# Tuning a helical minibinder against a bacterial phosphoesterase

The starting design is a 63-residue minibinder that rests its first and third helices against a bacterial phosphoesterase, whose sequence here may cover only one domain. All structures and binding effects described below are computed predictions, not laboratory measurements.

Target sequence: MRIAVISDTHDRLPGHVSAAIADADEIWHLGDVCMPSILDTLQVLGPKLRVVRGNCDECAAWPLTLDFELAGHRFHLEHIPSRVAPKGSDFFLHGHTHVPRDETIHGVRFLNPGCITRPNRGAPASYAWLRLKEKLAVEWELVRV

Starting design: MSPDERRMARRKRHAAYMAVLARIIAEGGGMAEVREYIRRQGISAEDAAFMEKAFRLLARTAR

Folding the sequences together gives this model.
Amino acid sequence: MRIAVISDTHDRLPGHVSAAIADADEIWHLGDVCMPSILDTLQVLGPKLRVVRGNCDECAAWPLTLDFELAGHRFHLEHIPSRVAPKGSDFFLHGHTHVPRDETIHGVRFLNPGCITRPNRGAPASYAWLRLKEKLAVEWELVRV
Amino acid sequence: MSPDERRMARRKRHAAYMAVLARIIAEGGGMAEVREYIRRQGISAEDAAFMEKAFRLLARTAR
């Protein structure tokens, strides 16, 4: 199972990114969609879409957090990272900082795909692939835009 | 071919069309160029409808 993970698109989604992620099994947007029509583009691609609300998002229909189990792992999605993940989480995926992140703190892997349009602190513009297999380690691959 | 394999094949085909649409936009093209591509390639009515809908959305949000 391959999941495209994007965040902090703000004012645009480059066409080549849309094309690159269109064959994913799922697409996760970790917030700061900002321009709602970006979700219309993501929805037309066909993969299952999961969205959490970020700082610039005014749509109340988008949840602030998502918690679910997939392929035997528990995921917590939330735009602004906290220091402590919800009890029982294996992964905390977030955005907000515009800087890629992959670190484990107290047994929880914190992941940020970076920002496609406005990276911070000299980071490249990026998104990520999350690869899930039952009973195997979760793979995280950062892709420069 | 199983239902899952057919779904994956359609998704891959649609991803290839997205790459074409993104190139047309990058070259300054519009719906006319999309329709010419559809005609020249003999694309099915169903896939043509997908391409035109996706182009309208992509043109709003892409460069």
């Amino acid at each position: 199972m391959r999941i495209a993970v994007i965040s902090d698109t703000h004012d645009r989604l480059p066409g080549h990114v849309s094309a690159a992620i269109a064959d994913a099994d799922e697409i996760w947007h970790l917030g700061d969609v900002c321009m709602p029509s970006i979700l219309d583009t993501l929805q037309v691609l066909g993969p299952k879409l999961r969205v959490v609300r970020g700082n610039c998002d005014e749509c109340a229909a988008w949840p602030l957090t998502l918690d679910f189990e997939l392929a035997g792992h528990r995921f917590h999605l939330e735009h602004i990272p906290s220091r402590v993940a919800p009890k029982g989480s294996d992964f905390f995926l977030h955005g907000h900082t515009h800087v890629p992140r992959d670190e484990t703190i107290h047994g929880v892997r914190f992941l940020n795909p970076g920002c496609i349009t406005r990276p911070n602190r000299g980071a490249p513009a990026s998104y990520a692939w999350l690869r899930l297999k039952e009973k195997l380690a979760v793979e995280w691959e950062l892709v420069r835009v | 071919m199983s239902p899952d394999e057919r779904r994956m094949a359609r998704r891959k085909r649609h991803a290839a069309y997205m790459a074409v649409l993104a190139r047309i936009i990058a070259e300054g093209g519009g719906m006319a160029e999309v329709r010419e591509y559809i005609r020249r390639q003999g694309i099915s009515a169903e896939d043509a409808a997908f391409m035109e809908k996706a182009f309208r959305l992509l043109a709003r949000t892409a460069r």

On the binder's first helix, Arg11 reaches the target's Asp23–Asp25 loop, while Ala15, Met18 and Ala22 lie against a largely nonpolar surface formed by target Gly15, Ala19, Ala22 and Leu45. On the third helix, Phe50, Lys53 and Leu57 gather around target Val44, and the binder's Thr61 sits among target Leu13, Ser37, Ile38 and Thr41. The terminal Arg63 leans on target Arg12.

Each variant makes one replacement in the running best, initially the starting design, and is compared with it.

## 1. Methionine in place of Lys53

Lys53, on the binder's third helix, rests against target Val44. Methionine in its place is computed to be unfavorable, so lysine stays. The variant has no reliable binding pose, which leaves the cause open, but a nonpolar neighbor evidently does not guarantee that a more hydrophobic residue will help.

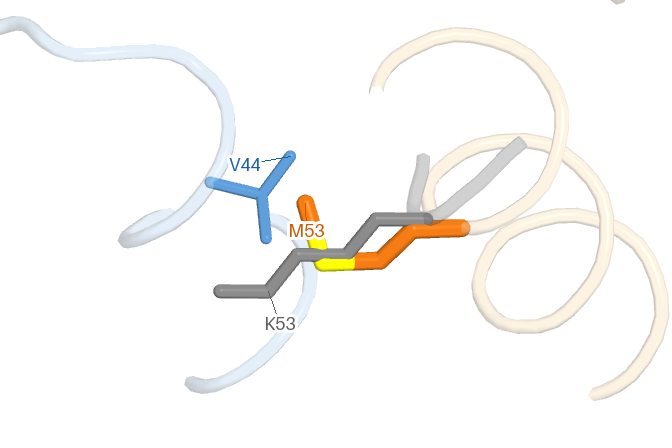
Methionine (orange) in place of the binder's Lys53 (gray), with target Val44 in blue. Only one of the repeated predictions is pictured each time, with dashes for its possible hydrogen bonds; the text goes by what most predictions agree on, which may be fewer bonds.

## 2. Histidine in place of Arg60

Near the end of the same helix, Arg60 only grazes target Met35. Histidine here is computed to be favorable and enters the running best. His60 forms a hydrogen bond with target Ser37, and the binder's Thr61 gains contact with target Met35. A shorter, mostly uncharged side chain may settle more easily at this edge of the interface.

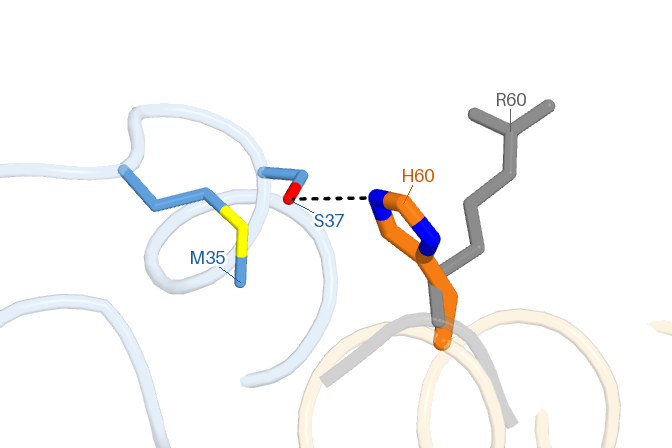
Histidine in place of Arg60, beside target Met35 and Ser37.

## 3. Serine in place of Ala62

The binder's Ala62 lightly brushes target Arg12, Leu13 and Gly15. Serine, which adds a hydroxyl, is computed to be favorable and is carried forward. It keeps those faint contacts and comes just within reach of target Pro14. A small polar residue may suit this helix end, though the contacts change too little to explain the gain.

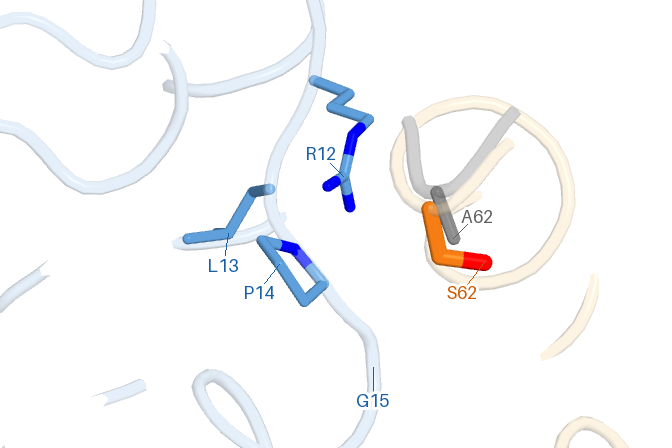
Serine in place of Ala62, with target Arg12, Leu13, Pro14 and Gly15.

## 4. Glutamine in place of Arg11

On the first helix, Arg11 hydrogen-bonds to the backbone of target Ala24 and forms a salt bridge with target Asp25. The change to glutamine is computed to be unfavorable, and arginine remains. Gln11 lies against target Asp23 and bonds to the backbone from Ala22 through Ala24, but has no salt bridge. Those bonds may not compensate for losing a long, positive side chain beside an acidic loop.

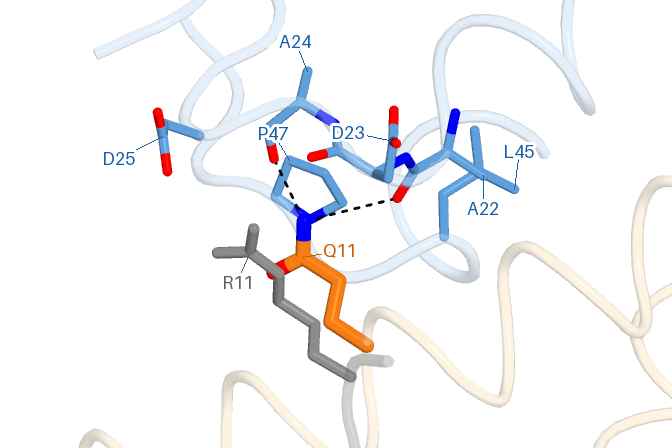
Glutamine in place of Arg11, alongside target Ala22, Asp23, Ala24 and Asp25.

## 5. Tyrosine in place of Thr61

The binder's Thr61 touches target Met35, Ser37 and Ile38, hydrogen-bonds to Thr41, and shares a backbone-to-backbone hydrogen bond with Leu13. Tyrosine is computed to be strongly unfavorable here, so threonine is kept. No dependable pose emerges, probably because the aromatic ring is too large for such a closely surrounded site.

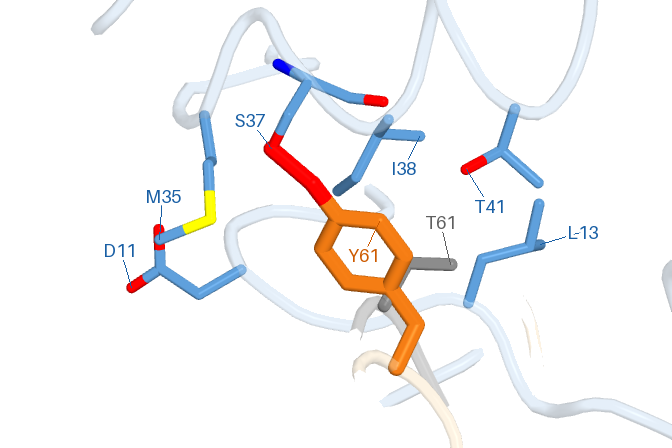
Tyrosine in place of Thr61, among target Leu13, Met35, Ser37, Ile38 and Thr41.

## 6. Valine in place of Leu58

Leu58, on the third helix, makes only glancing contact with target Ser18 and Thr41. The valine variant is computed to be favorable and becomes the running best. Val58 sits against target Ser18, suggesting that a compact side chain, branched near the backbone, fits this gap better. Elsewhere, the binder's Arg11 loses its salt bridge to target Asp25, so that particular pairing appears dispensable.

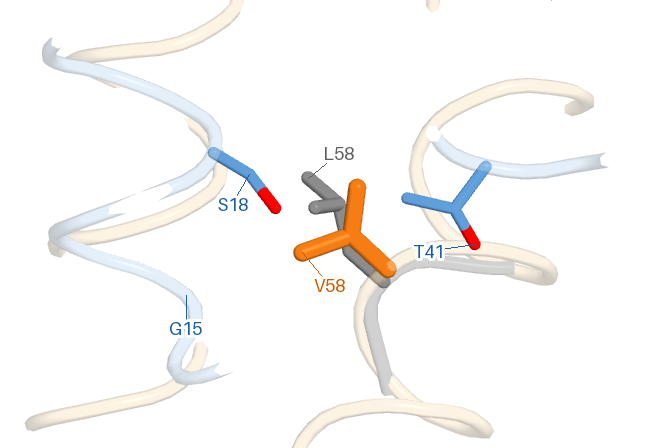
Valine in place of Leu58, near target Gly15, Ser18 and Thr41.

## 7. Alanine in place of Val58

Alanine shortens the binder's Val58, which now meets target Ser18, to a single methyl group. The effect is computed to be strongly unfavorable, and valine stays. The variant cannot be placed on the target with confidence. Together with leucine, it suggests a narrow preference in size, with alanine too small to fill the space.

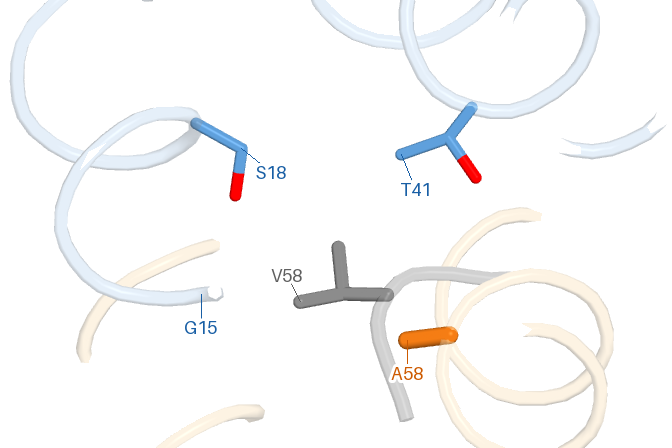
Alanine in place of Val58, with target Gly15, Ser18 and Thr41.

## 8. Valine in place of Lys53

The binder's Lys53 lies against target Val44, and valine offers a short, branched alternative. It is computed to be highly unfavorable, leaving the running best as it is. As with methionine, there is no trustworthy pose. Both replacements remove a positive charge, so lysine's charge may matter as well as its reach, although no salt bridge is seen.

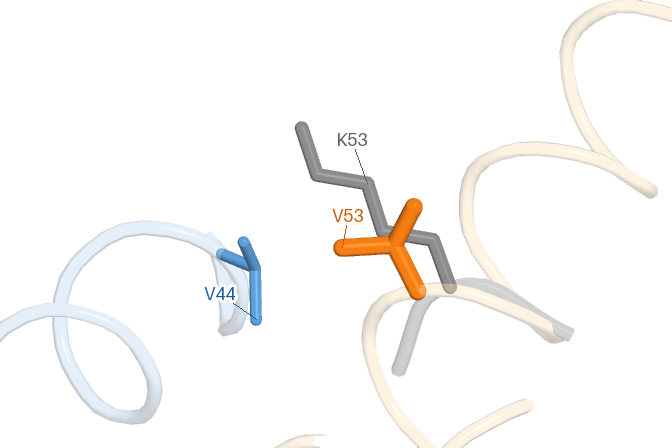
Valine in place of Lys53, next to target Val44.

## 9. Valine in place of Thr61

Valine nearly matches the shape of the binder's Thr61, but has a methyl where threonine's hydroxyl bonds to target Thr41. This replacement is computed to be strongly unfavorable and is set aside. Val61 retains the backbone bond to target Leu13 and the contacts with Met35, Ser37 and Ile38, yet touches Thr41 without bonding to it. Binder His60 gains contact with target Met35, while binder Ala54 loses contact with target Val44. The missing hydrogen bond is the likeliest cost.

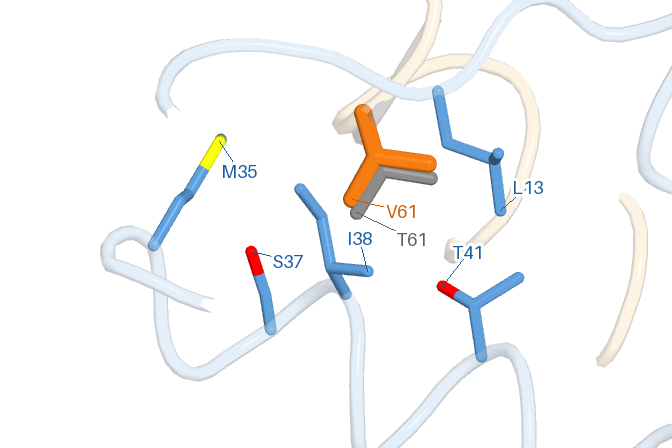
Valine in place of Thr61, among target Leu13, Met35, Ser37, Ile38 and Thr41.

## 10. Isoleucine in place of Met18

From the first helix, Met18 covers a nonpolar patch of target Ala19, Ala22 and Leu45. Isoleucine is computed to be favorable and joins the running best. It touches the same residues, so the contacts alone do not explain the improvement. A less flexible side chain may cover the patch while giving up less freedom of movement.

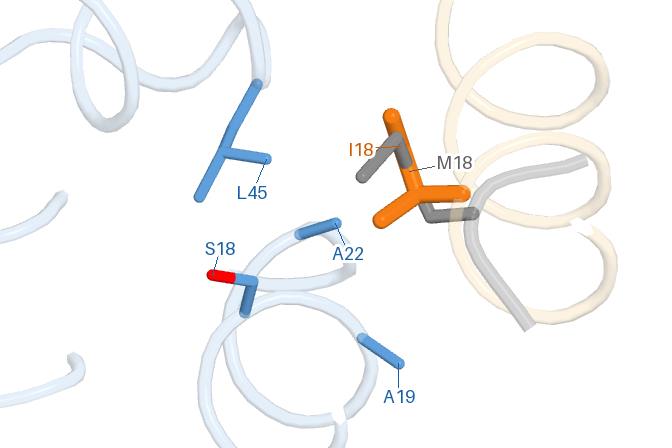
Isoleucine in place of Met18, with target Ser18, Ala19, Ala22 and Leu45.

## 11. Proline in place of Ser62

In the running best, Ser62 rests on target Pro14. Proline at this binder position is computed to be very unfavorable, so serine is retained. No bound arrangement is predicted with confidence. Proline lacks a backbone amide hydrogen and restricts the chain's geometry, which could distort the helix end where the binder's Thr61 bonds to target Leu13.

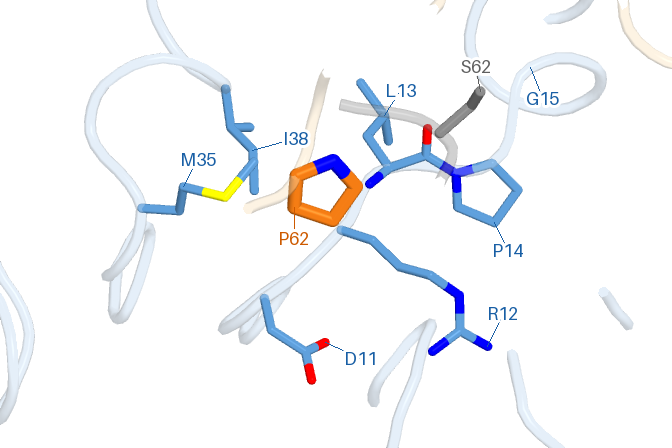
Proline in place of Ser62, overlaid on the earlier design's pose, near target Arg12, Leu13, Pro14 and Gly15.

## 12. Glutamine in place of Leu57

Leu57, on the third helix, nestles against target Asp40, Thr41 and Val44, and its backbone hydrogen-bonds to that threonine. The glutamine variant is computed to be strongly unfavorable and is dropped. Its pose is too uncertain to interpret, but a polar amide is probably a poor substitute for leucine's branched hydrocarbon against this target helix.

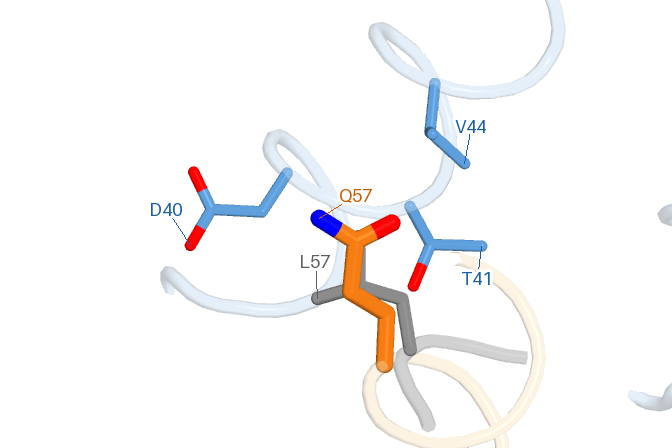
Glutamine in place of Leu57, overlaid on the earlier design's pose, with target Asp40, Thr41 and Val44.

## 13. Leucine in place of His60

By this stage, the binder's His60 only skims target Met35 and Ser37. Leucine is computed to be about neutral, and the running best keeps histidine. Leu60 makes fuller contact with target Met35 without a clear benefit. This edge position seems to accept different medium-sized side chains, so histidine's earlier advantage over arginine need not have come from its hydrogen bond.

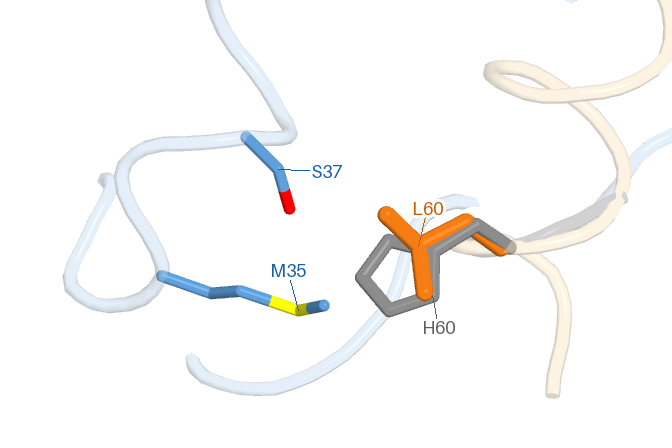
Leucine in place of His60, beside target Met35 and Ser37.

## 14. Threonine in place of Leu57

Threonine puts a shorter, hydroxyl-bearing side chain where the binder's Leu57 meets target Asp40, Thr41 and Val44. The result is computed to be highly unfavorable, and leucine stays. No reliable pose is found. Threonine probably supplies too little nonpolar surface, and its lower tendency to form a helix may add to the cost.

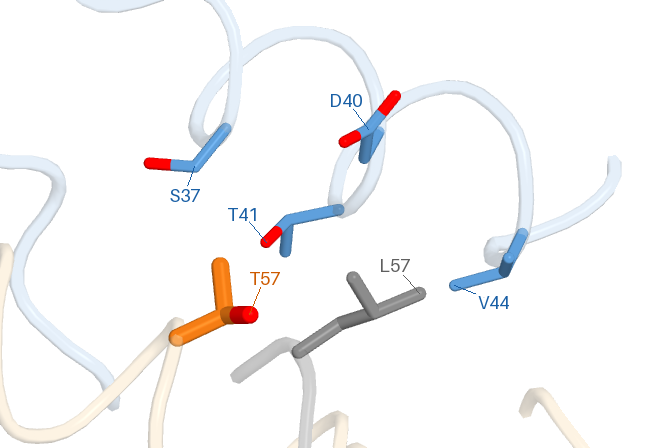
Threonine in place of Leu57, near target Ser37, Asp40, Thr41 and Val44.

## 15. Asparagine in place of Thr61

The binder's Thr61 currently touches target Ser37 and Ile38 while bonding to Thr41 and the Leu13 backbone. Asparagine, another small polar residue, is computed to be strongly unfavorable and is not adopted. Asn61 preserves these interactions and adds hydrogen bonds to the side chain and backbone of target Ser37, so the contacts do not account for the loss. Perhaps stripping water from the amide costs more than the new bonds return.

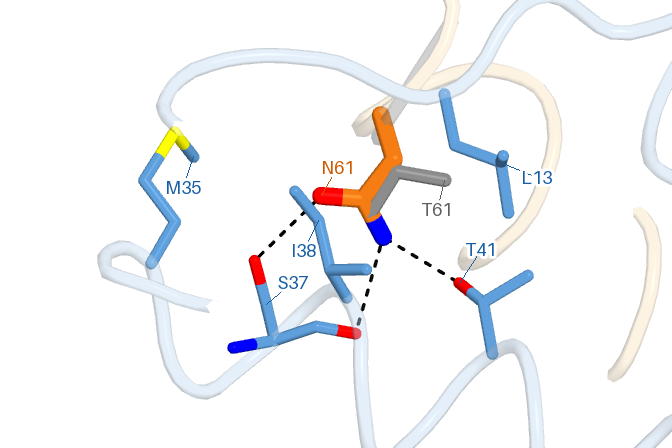
Asparagine in place of Thr61, among target Leu13, Met35, Ser37, Ile38 and Thr41.

## 16. Valine in place of Ala15

Ala15, on the binder's first helix, sits against target Ala22 and Asp23. Enlarging it to valine is computed to be very unfavorable, so alanine remains. The variant yields no convincing pose. The two proteins may approach too closely here to admit more than a methyl group, and valine also suits a helix less well.

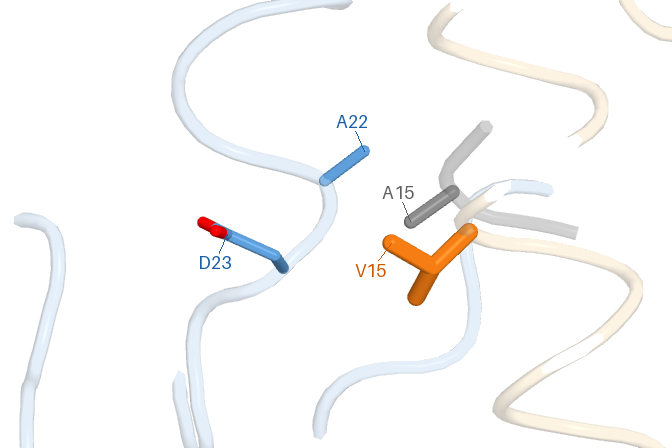
Valine in place of Ala15, opposite target Ala22 and Asp23.

## 17. Isoleucine in place of Arg11

The binder's Arg11 still hydrogen-bonds to the backbone of target Ala24. With isoleucine there, the variant is computed to be strongly unfavorable, and arginine is kept. The binder's placement becomes uncertain. Isoleucine offers neither a side-chain hydrogen bond nor a charge, which, taken with the glutamine result, suggests that this acidic loop prefers a long, positive donor.

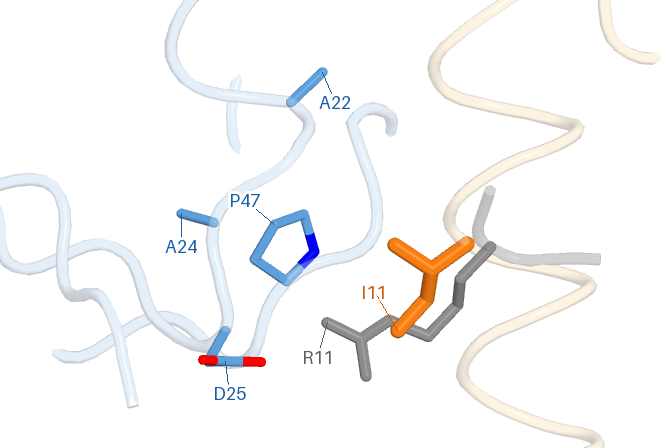
Isoleucine in place of Arg11, overlaid on the earlier design's pose, with target Ala22, Ala24, Asp25 and Pro47.

## 18. Valine in place of Thr61, alongside Ile18

This replacement recurs in a binder that now carries Ile18, with Thr61 touching target Ser37 and Ile38 and bonding to Leu13 and Thr41. Valine is computed to be unfavorable, by a smaller margin than before, and threonine stays. Val61 keeps the backbone bond and lies against target Leu13, Ser37, Ile38 and Thr41. Again the hydrogen bond to target Thr41 disappears, as does the contact between binder Ala54 and target Val44, supporting the inference that the hydroxyl matters.

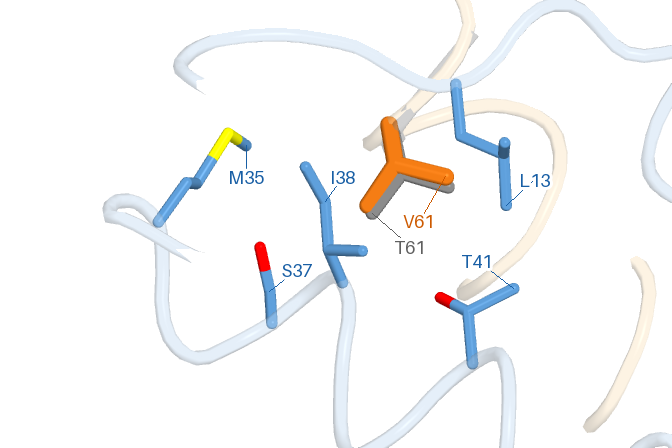
Valine in place of Thr61, with target Leu13, Met35, Ser37, Ile38 and Thr41.

## 19. Lysine in place of Leu57

Lysine brings a positive charge to the spot where the binder's Leu57 contacts target Asp40, Thr41 and Val44. It is computed to be strongly unfavorable, so leucine is retained. There is no dependable pose to inspect. As with glutamine and threonine, the likely problem is lost hydrophobic packing, which any attraction to target Asp40 seems unable to offset.

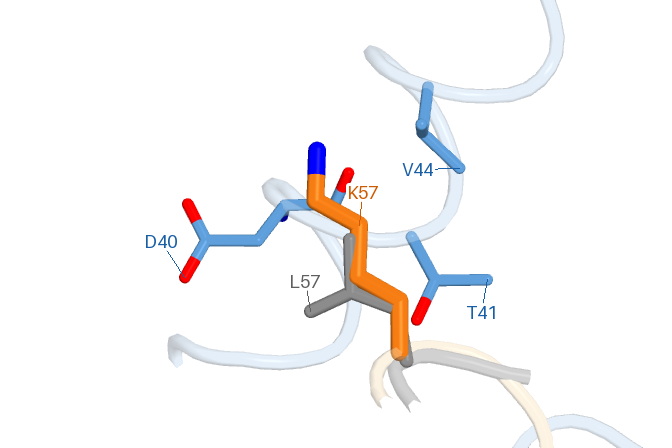
Lysine in place of Leu57, overlaid on the earlier design's pose, beside target Asp40, Thr41 and Val44.

## The best design and what the target favors

The best design overall carries isoleucine in place of Met18, valine in place of Leu58, histidine in place of Arg60 and serine in place of Ala62. It is computed to be far more favorable than the start, and its interface is predicted with confidence.

Final design: MSPDERRMARRKRHAAYIAVLARIIAEGGGMAEVREYIRRQGISAEDAAFMEKAFRLVAHTSR

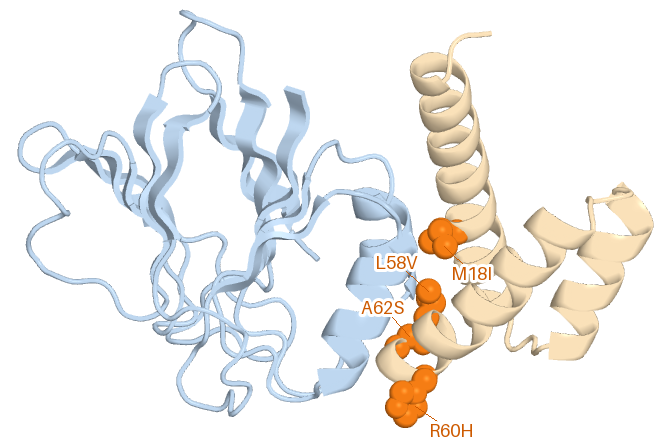
The final complex, with the target in pale blue, the binder in pale orange and the side chains that differ from the start as orange spheres.

The predictions favor a third helix anchored by Leu57 and Thr61. Position 57 calls for a substantial hydrophobic side chain against target Asp40, Thr41 and Val44. Position 61 calls for threonine's combination of compact shape and a hydroxyl for target Thr41, with its backbone bonded to target Leu13. Around these anchors, the preferred binder has lysine at 53 beside target Val44, valine at 58 against target Ser18, and serine at 62 by target Pro14. Position 60 is more permissive, with histidine and leucine faring about equally.

On the first helix, the predictions favor arginine at 11 for the target's acidic loop, a small alanine at 15, and isoleucine at 18 for the nonpolar patch of target Ala19, Ala22 and Leu45.

They argue against polar or charged residues at binder position 57, uncharged replacements at 11 and 53, added bulk at 15 or 61, trimming 58 to alanine, and proline at 62. At 61, even a close match in shape or a residue that makes extra hydrogen bonds is predicted to bind less well than threonine.